# Shaping an antibody interface against elongation factor 1-beta

A glutamate in a loop of elongation factor 1-beta from *Methanococcus aeolicus* met the starting antibody through charge, hydrogen bonding and packing at once. Around it, the target offered nonpolar side chains on its strands and further acidic ones on a helix. The binder was an antibody Fv, made of heavy and light variable domains. All structures and binding effects described here were computed, not measured.

Target sequence: MGIVMVKLKVMPVSPEVNKDELSAKIKETVESMDIICRNIEVEPLAFGLYAVFPLIEMEEKEGGTEPVEEALANLDDVESVESVEVSLV

Starting design: VH: QITLKESGPTLVKPTQTLTLTCTFSGFSLSFDFIGISWIRQPPGKALEWLASIWYNGDTDNNPSLKSRLTVTKDTSKNQVVLTMTNMDPVDTATYYCARTYRISPDSTVLVVWGQGTLVTVSS VL: DIQMTQSPSSLSTSVGDRVTITCRASQGISKYVAWYQQKPGKAPKLLIYASSNLLSGVASRFSGSGSGTDFTFTISSLQPEDVATYFCQQGVSNVITFGQGTKLEIK

Predicted complex (target, then binder):
């Protein structure tokens, strides 16, 4: 089995969501699934809105990134999750 | 170790249907941005992508060849099958299968290739 | 379809020389070009993806750059084992196209 790095984009439900608390919850959720969270970057967008970009390292598994994306999308403060880029290790 | 191997006839007559099998090992086709692609190369010429198939059975096909191509998979056998109808001498080429990554919505790359199989179309 | 135009079509140069191959896309593809090496009688090998990312195990003399429509592939110091044909490739919108190839030979 191979290992890949996946950059996700996580959008909060509003600009008022605390970015540090959301980042911590994202890390906790990812790691509870036995997925390594290498880092998390927060990028400002516009009008106070931001996006959170976790970089996760995972083994190739059935379903790929769908389970972790669904878990993150189910967090109360999360509006959306998508995979934006894969890096080959 | 990840490997892919193309198998099928090496000689096909014009108008016949070509069926090629890609047998792979060292991975399962179960990761949502990993697929198998078919690529061909006429002797001494450029590479031409034919089709890709993904873990869920979705396919992408070269628009210029779409009516002639069918790609299917059998995940229990670790196989992908290419069918190409109405073969012509211009389709003479080495045919490759490759383990494919969709690294972003705007990029697909061909990471591990089979050795290729030469298919000659001649009467 | 996005067309990929490579230059030059062939190149003959000396061991130790810097080799530069360019690829132009008919429309913008961001950073998303890949470069492949194909030695005679062998399958292509992916060297670089997303313009500048070397695959693991690829020699550091290989590099790539560019964004938008203009991309460059460089061998900093040509070695005898680098004799091959090189292809650029894009895959925007689920359609893969390759450049026509650049045949690299040693004088």
């Amino acid at each position: 089995m191979g290992i890949v790095m996946v950059k996700l984009k996580v959008m909060p439900v509003s600009p008022e969501v605390n970015k540090d608390e959301l980042s911590a919850k994202i890390k906790e959720t990812v790691e509870s699934m036995d997925i390594i969270c290498r880092n998390i970057e927060v990028e400002p967008l516009a009008f106070g809105l931001y996006a959170v970009f976790p970089l996760i390292e995972m083994e190739e598994k059935e379903g790929g990134t769908e389970p972790v994306e669904e878990a993150l999308a189910n967090l109360d403060d999360v509006e959306s999750v998508e995979s934006v880029e894969v890096s080959l290790v | 170790q990840i490997t892919l191997k193309e198998s099928g006839p090496t000689l096909v007559k014009p108008t016949q249907t070509l069926t090629l099998t890609c047998t792979f090992s060292g991975f399962s086709l179960s990761f949502d941005f990993i697929g198998i692609s078919w690529i061909r190369q006429p002797p001494g010429k450029a590479l031409e992508w034919l089709a890709s198939i993904w873990y869920n059975g979705d396919t992408d096909n070269n628009p210029s060849l779409k009516s002639r191509l069918t790609v299917t998979k059998d995940t229990s056998k670790n196989q992908v099958v290419l069918t190409m109808t109405n073969m012509d001498p211009v389709d003479t080429a080495t045919y490759y299968c490759a383990r494919t990554y969709r690294i972003s919505p705007d990029s697909t790359v061909l990471v591990v290739w089979g050795q290729g199989t030469l298919v000659t179309v001649s009467s | 379809d996005i067309q990929m135009t490579q230059s030059p079509s062939s190149l003959s140069t000396s061991v130790g020389d810097r080799v530069t191959i360019t690829c132009r896309a008919s429309q913008g593809i961001s950073k998303y070009v890949a470069w492949y090496q194909q030695k005679p009688g062998k399958a292509p090998k992916l060297l670089i993806y997303a313009s500048s990312n070397l695959l693991s195990g690829v020699a550091s003399r290989f590099s790539g750059s560019g964004s938008g429509t203009d991309f460059t592939f460089t061998i900093s110091s040509l070695q005898p084992e680098d004799v091959a044909t090189y292809f650029c490739q894009q895959g925007v919108s689920n359609v893969i196209t390759f450049g026509q190839g650049t045949k690299l030979e040693i004088k």

Numbering runs sequentially along each chain and follows no antibody convention. Binder residues are marked heavy or light, and all others belong to the target.

In the starting model that glutamate, E60, formed a salt bridge with heavy R99, hydrogen-bonded to heavy Y101 and lay against heavy I34. The first heavy loop, CDR-H1, reached the helix at T65, while CDR-H3 and the light chain met the stretch from E85 to L88. Each step applied one or more swaps to the template, meaning the best design so far.

## The helix and the neighbouring strand

Step 1 made heavy Y55K, replacing a CDR-H2 tyrosine that hydrogen-bonded to E66. Binding was examined, and the predicted result was a large loss relative to the template. No reliable pose emerged to explain it. A nearby glutamate was evidently not enough to make lysine suitable.

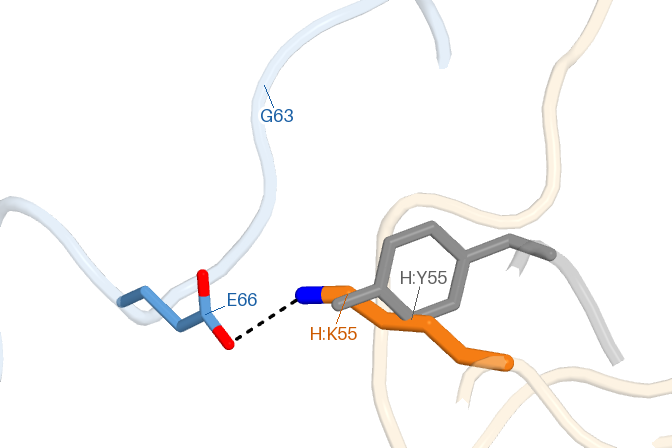
Heavy Y55K near target G63 and E66, with the old side chain gray, the new one orange and target residues blue, as in all close-ups. Dashes in these pictures mark polar contacts in a single prediction; the text goes by what most predictions agree on, which may be fewer bonds.

Step 2 combined heavy D32N/F33G/I103V. The aspartate had hydrogen-bonded to T65, the phenylalanine had rested on V4, V6, T65 and V86, and the isoleucine had met V86. The resulting binder was predicted to be far looser than the template. It could not be placed with confidence, and this step alone could not apportion the blame.

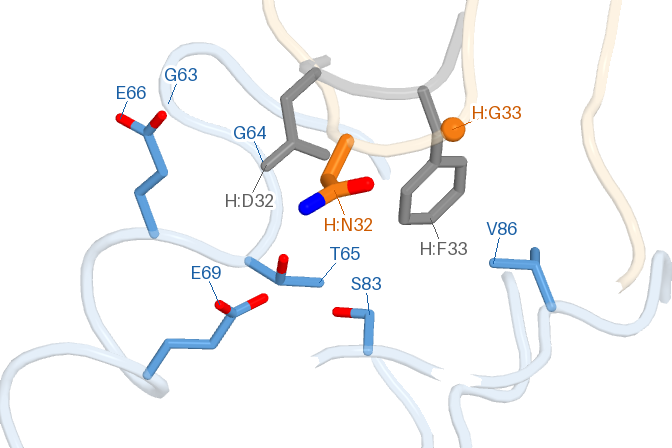
Heavy D32N/F33G with target G64, T65, E66, E69 and V86.

Step 3 isolated heavy I103V, at a CDR-H3 residue that both packed against V86 and shared a backbone hydrogen bond with it. Assessed against the target, the variant showed a large loss in predicted affinity. Its pose was again uncertain. Valine keeps the backbone groups but is one carbon smaller, so side-chain reach probably mattered.

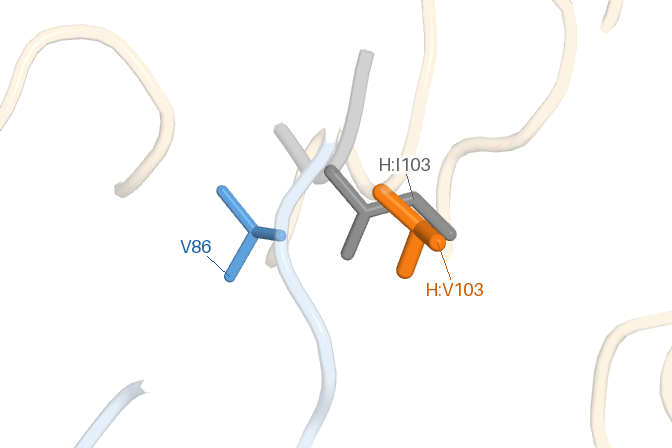
Heavy I103V beside target V86.

Step 4 introduced heavy P105K where proline had only grazed V84. Applied to the template, the swap was about neutral for predicted binding and was not kept. The lysine found no lasting partner. Elsewhere CDR-H3 gained packing on M1 and E85 while heavy D32 lost contacts with G64 and the T65 backbone, changes that may have offset each other.

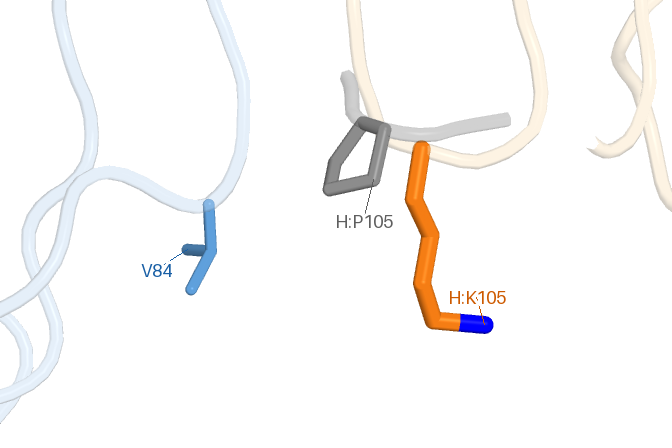
Heavy P105K beside target V84.

## CDR-H1 between the glutamate and the helix

Step 5 changed the binder by heavy F33L, exchanging the ring that lay on V4, V6, T65 and V86. A slight enhancement of predicted binding followed, and the variant became the template. Leucine retained only T65 and V86, which suggested that a smaller hydrophobic group could serve here, although the contacts did not explain the gain.

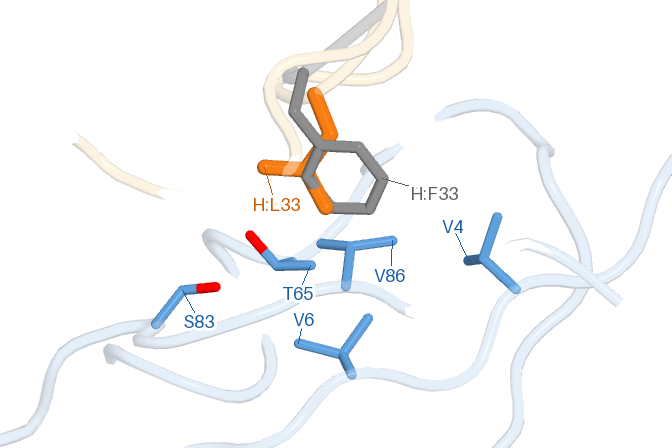
Heavy F33L among target V4, V6, T65, S83 and V86.

Step 6 examined heavy I34H, at the isoleucine resting against E60. The result was a large loss in computed binding relative to the template, with no dependable pose. Histidine can hydrogen-bond to a carboxylate in principle, but its polar ring may have fitted poorly in the space left by isoleucine.

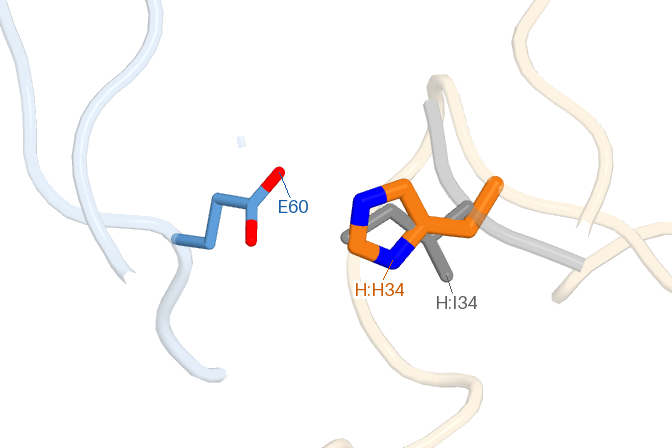
Heavy I34H beside target E60.

Step 7 evaluated heavy S28T/D32Q/L33F. The serine had no stable target contact, and the leucine touched T65 and V86. The aspartate hydrogen-bonded to T65 and the E66 backbone, close to the negative charges of E66 and E69. The resulting binder was predicted to be far tighter and became the template.

Glutamine kept the hydrogen bonds to T65, the restored phenylalanine covered V6, T65, S83 and V86, and heavy F31 gained contact with E59. Relief of charge repulsion was a plausible cause, but no swap could be credited individually.

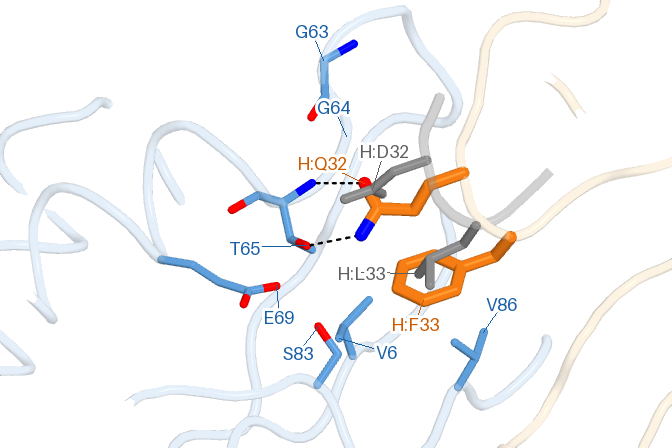
Heavy D32Q/L33F with target V6, G64, T65, E69, S83 and V86.

## CDR-H3, the light chain and their surroundings

Step 8 joined heavy L110M with light V33L/N94G, all at positions lacking steady contact with the target. The variant showed a slight gain in predicted affinity and was carried forward. The new side chains made no lasting contact either, but light Y32 now packed against E85. The benefit may have been indirect, arising from small shifts in the loops.

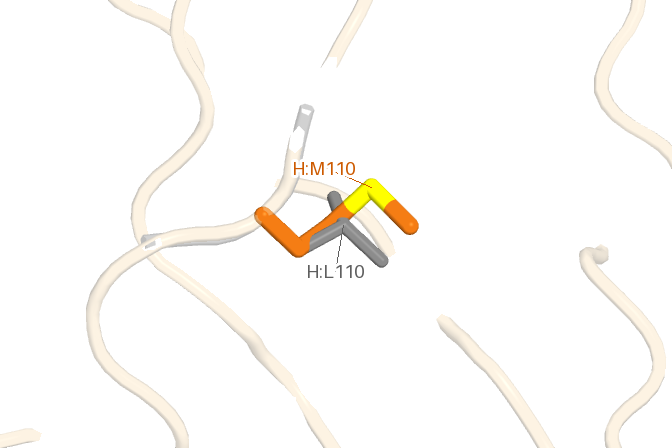
Heavy L110M, with no target residue near enough to be drawn.

Step 9 made heavy I103H, where isoleucine by now touched both V86 and L88. Applied to the template, it strongly disfavored predicted binding. Histidine preserved the backbone pairing with V86 and added a hydrogen bond there, but packed against E85 instead. Heavy F31 also lost M58, E59 and K61. Together with the valine result, this suggested that isoleucine's nonpolar fit was worth more than an added polar contact.

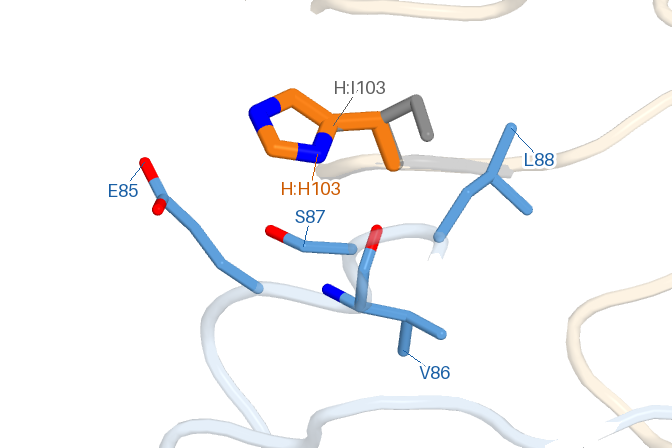
Heavy I103H along target E85, V86, S87 and L88.

Step 10 changed the binder by heavy F31L/R102M and light Y49K. The phenylalanine had spanned V4, M58, E59, E60, K61 and G64, the arginine had brushed V86, and the framework tyrosine had packed against L88 and hydrogen-bonded to its backbone. Severe impairment of predicted binding followed. No trustworthy pose remained, and the removal of either aromatic ring could have contributed.

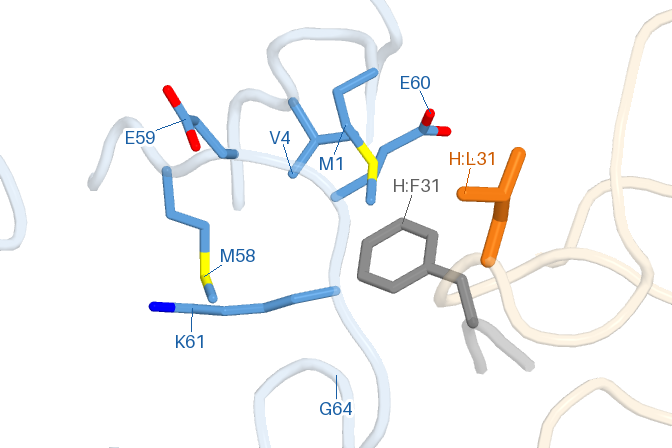
Heavy F31L with target V4, M58, E59, E60, K61 and G64.

## In and around the heavy loops

Step 11 examined heavy F27L, at a CDR-H1 residue with no persistent target contact. The result was a loss in predicted binding relative to the template. Leucine likewise made no steady contact, yet heavy F31 lost M58, E59 and K61, while heavy S30 gained a hydrogen bond to the E62 backbone. The original ring probably helped to shape the loop.

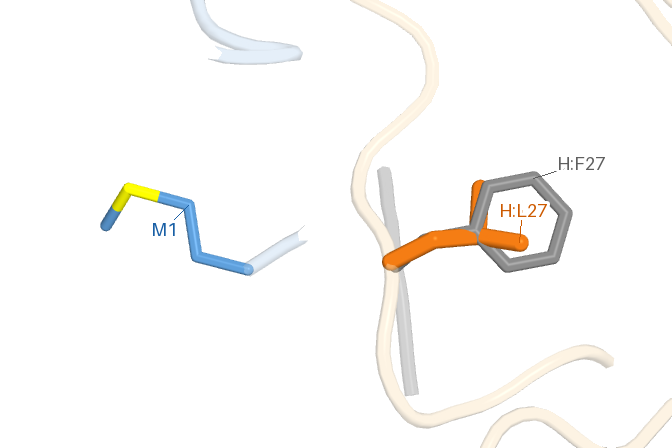
Heavy F27L near target M1.

Step 12 evaluated heavy I34L, replacing the isoleucine against E60 with its isomer. The resulting binder was predicted to be about as tight as the template, which stayed in place. Leucine only skimmed E60, with minor packing gains and losses elsewhere. The position seemed to tolerate different branching when size and nonpolar character were conserved.

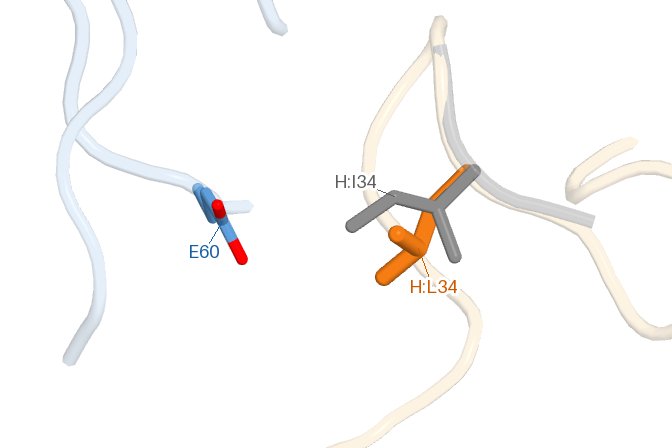
Heavy I34L beside target E60.

Step 13 made heavy T100S, at a CDR-H3 threonine that had no regular partner on the target. The variant showed a slight gain in computed affinity and became the template. Serine added no contact to account for this. Its neighbours, heavy R99 and heavy Y101, both engaged E60, so a subtle effect on their placement was possible.

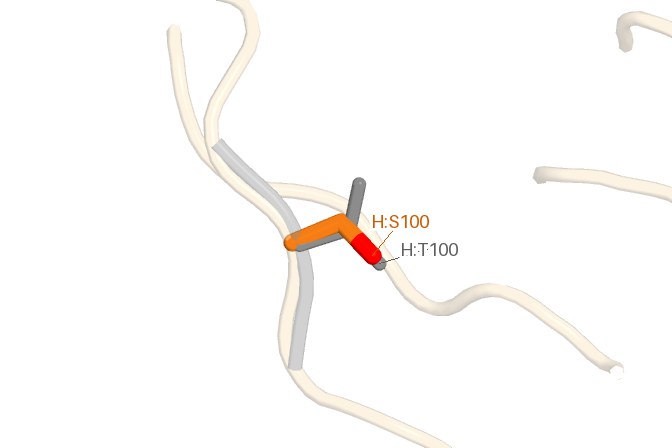
Heavy T100S, with no target residue within drawing distance.

## The E60 loop and the nonpolar surface beside it

Step 14 introduced heavy F31N, replacing the ring spread across V4, M58 through K61, and G64. Applied to the template, it strongly disfavored modelled binding. Asparagine touched only G63 and G64. Heavy F33 also lost S83, heavy I34 lost E60, and heavy Y101 lost V4. A small amide apparently could neither cover this broad surface nor keep the surrounding residues seated.

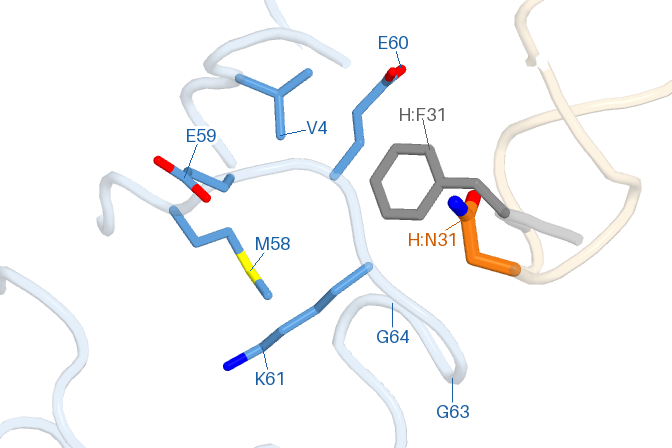
Heavy F31N with target V4, M58, E59, E60, K61, G63 and G64.

Step 15 changed the binder by heavy F31S/I103H and light K31R. These replaced the same ring, the isoleucine on V86 and L88, and a lysine salt-bridged to E85. Predicted binding was greatly impaired, and the pose was unreliable. The histidine swap had already been costly alone, so little could be learned about the charge-conserving arginine.

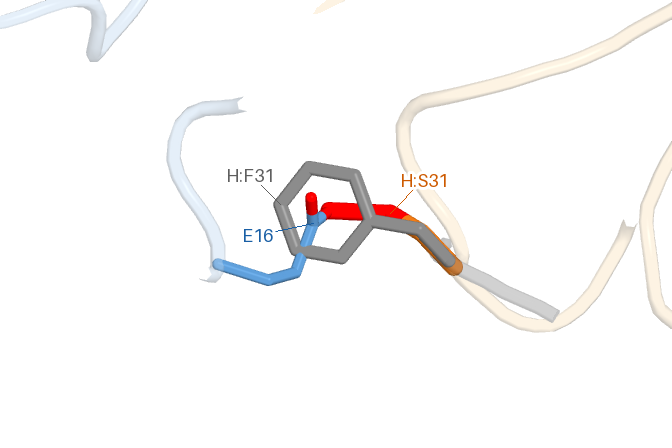
Heavy F31S near target E16, with the old binder laid onto the new pose.

Step 16 examined heavy F33G alone, removing the side chain that covered V6, T65, S83 and V86. The predicted result was a large loss relative to the template, without a convincing pose. Since leucine had been accepted earlier, the likely requirement was hydrophobic bulk, with or without a ring. Glycine may also have made the loop too flexible.

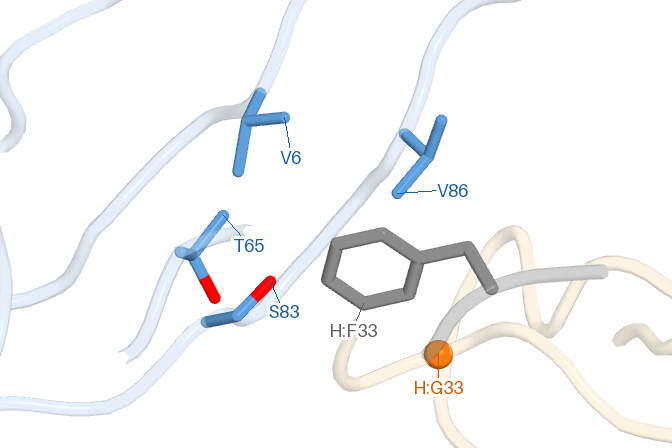
Heavy F33G among target V6, T65, S83 and V86.

Step 17 evaluated heavy F33L/I103V with light V95T. The heavy residues both lay against V86, whereas the light valine had no sustained target contact. The resulting binder was expected to be far looser than the template and could not be positioned reliably. Heavy I103V was the likeliest cause, given its earlier effect alone, though the other swaps could have contributed.

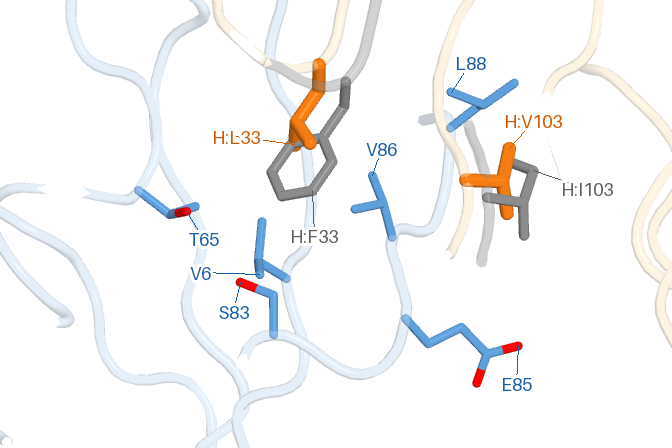
Heavy F33L/I103V with target V6, T65, S83, E85, V86 and L88.

Step 18 made heavy I34Y, again at the isoleucine touching E60. The variant showed a large loss in predicted affinity. Tyrosine both packed against E60 and hydrogen-bonded to it, but heavy F31 lost M58, E59 and K61 as heavy S30 and heavy Q32 gained contacts from G63 to T65. The larger side chain probably displaced the loop, at a cost the new bonds did not repay.

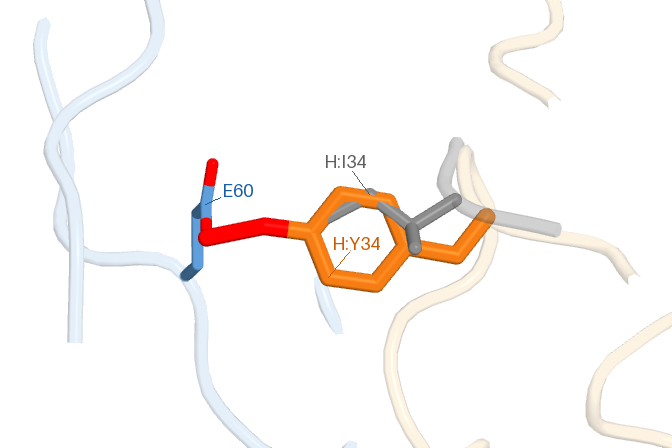
Heavy I34Y beside target E60.

## The whole interface

The best design was the template from step 13, carrying heavy S28T/D32Q/T100S/L110M and light V33L/N94G. It was predicted to bind far better than the start, and its interface was modelled with confidence.

Final design: VH: QITLKESGPTLVKPTQTLTLTCTFSGFTLSFQFIGISWIRQPPGKALEWLASIWYNGDTDNNPSLKSRLTVTKDTSKNQVVLTMTNMDPVDTATYYCARSYRISPDSTVMVVWGQGTLVTVSS VL: DIQMTQSPSSLSTSVGDRVTITCRASQGISKYLAWYQQKPGKAPKLLIYASSNLLSGVASRFSGSGSGTDFTFTISSLQPEDVATYFCQQGVSGVITFGQGTKLEIK

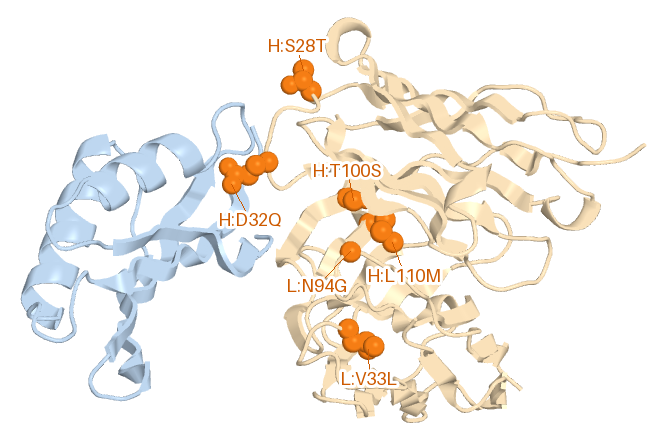
The final complex, with the target pale blue, the binder pale orange and side chains that differ from the start as orange spheres.

The predictions favored well-fitted nonpolar side chains at the centre of the interface. These were phenylalanine at heavy 31 over V4, M58 and the E60 loop, phenylalanine or possibly leucine at heavy 33 over T65 and V86, and isoleucine at heavy 103 against V86 and L88. Heavy 34 suited isoleucine or leucine, and heavy F27 appeared to give indirect support.

Among the polar contacts, the favored design placed neutral glutamine at heavy 32 to hydrogen-bond with T65 on the acidic helix. It retained heavy R99 and heavy Y101 at E60, light K31 and light Y32 at E85, and light Y49 at L88, although none of these was varied alone.

The predictions argued against small side chains at heavy 31 or 33, valine or histidine at heavy 103, rings at heavy 34, lysine at heavy 55 and, less certainly, a negative charge at heavy 32. On this target they favored preserving the existing packing over adding a hydrogen bond that disturbed it.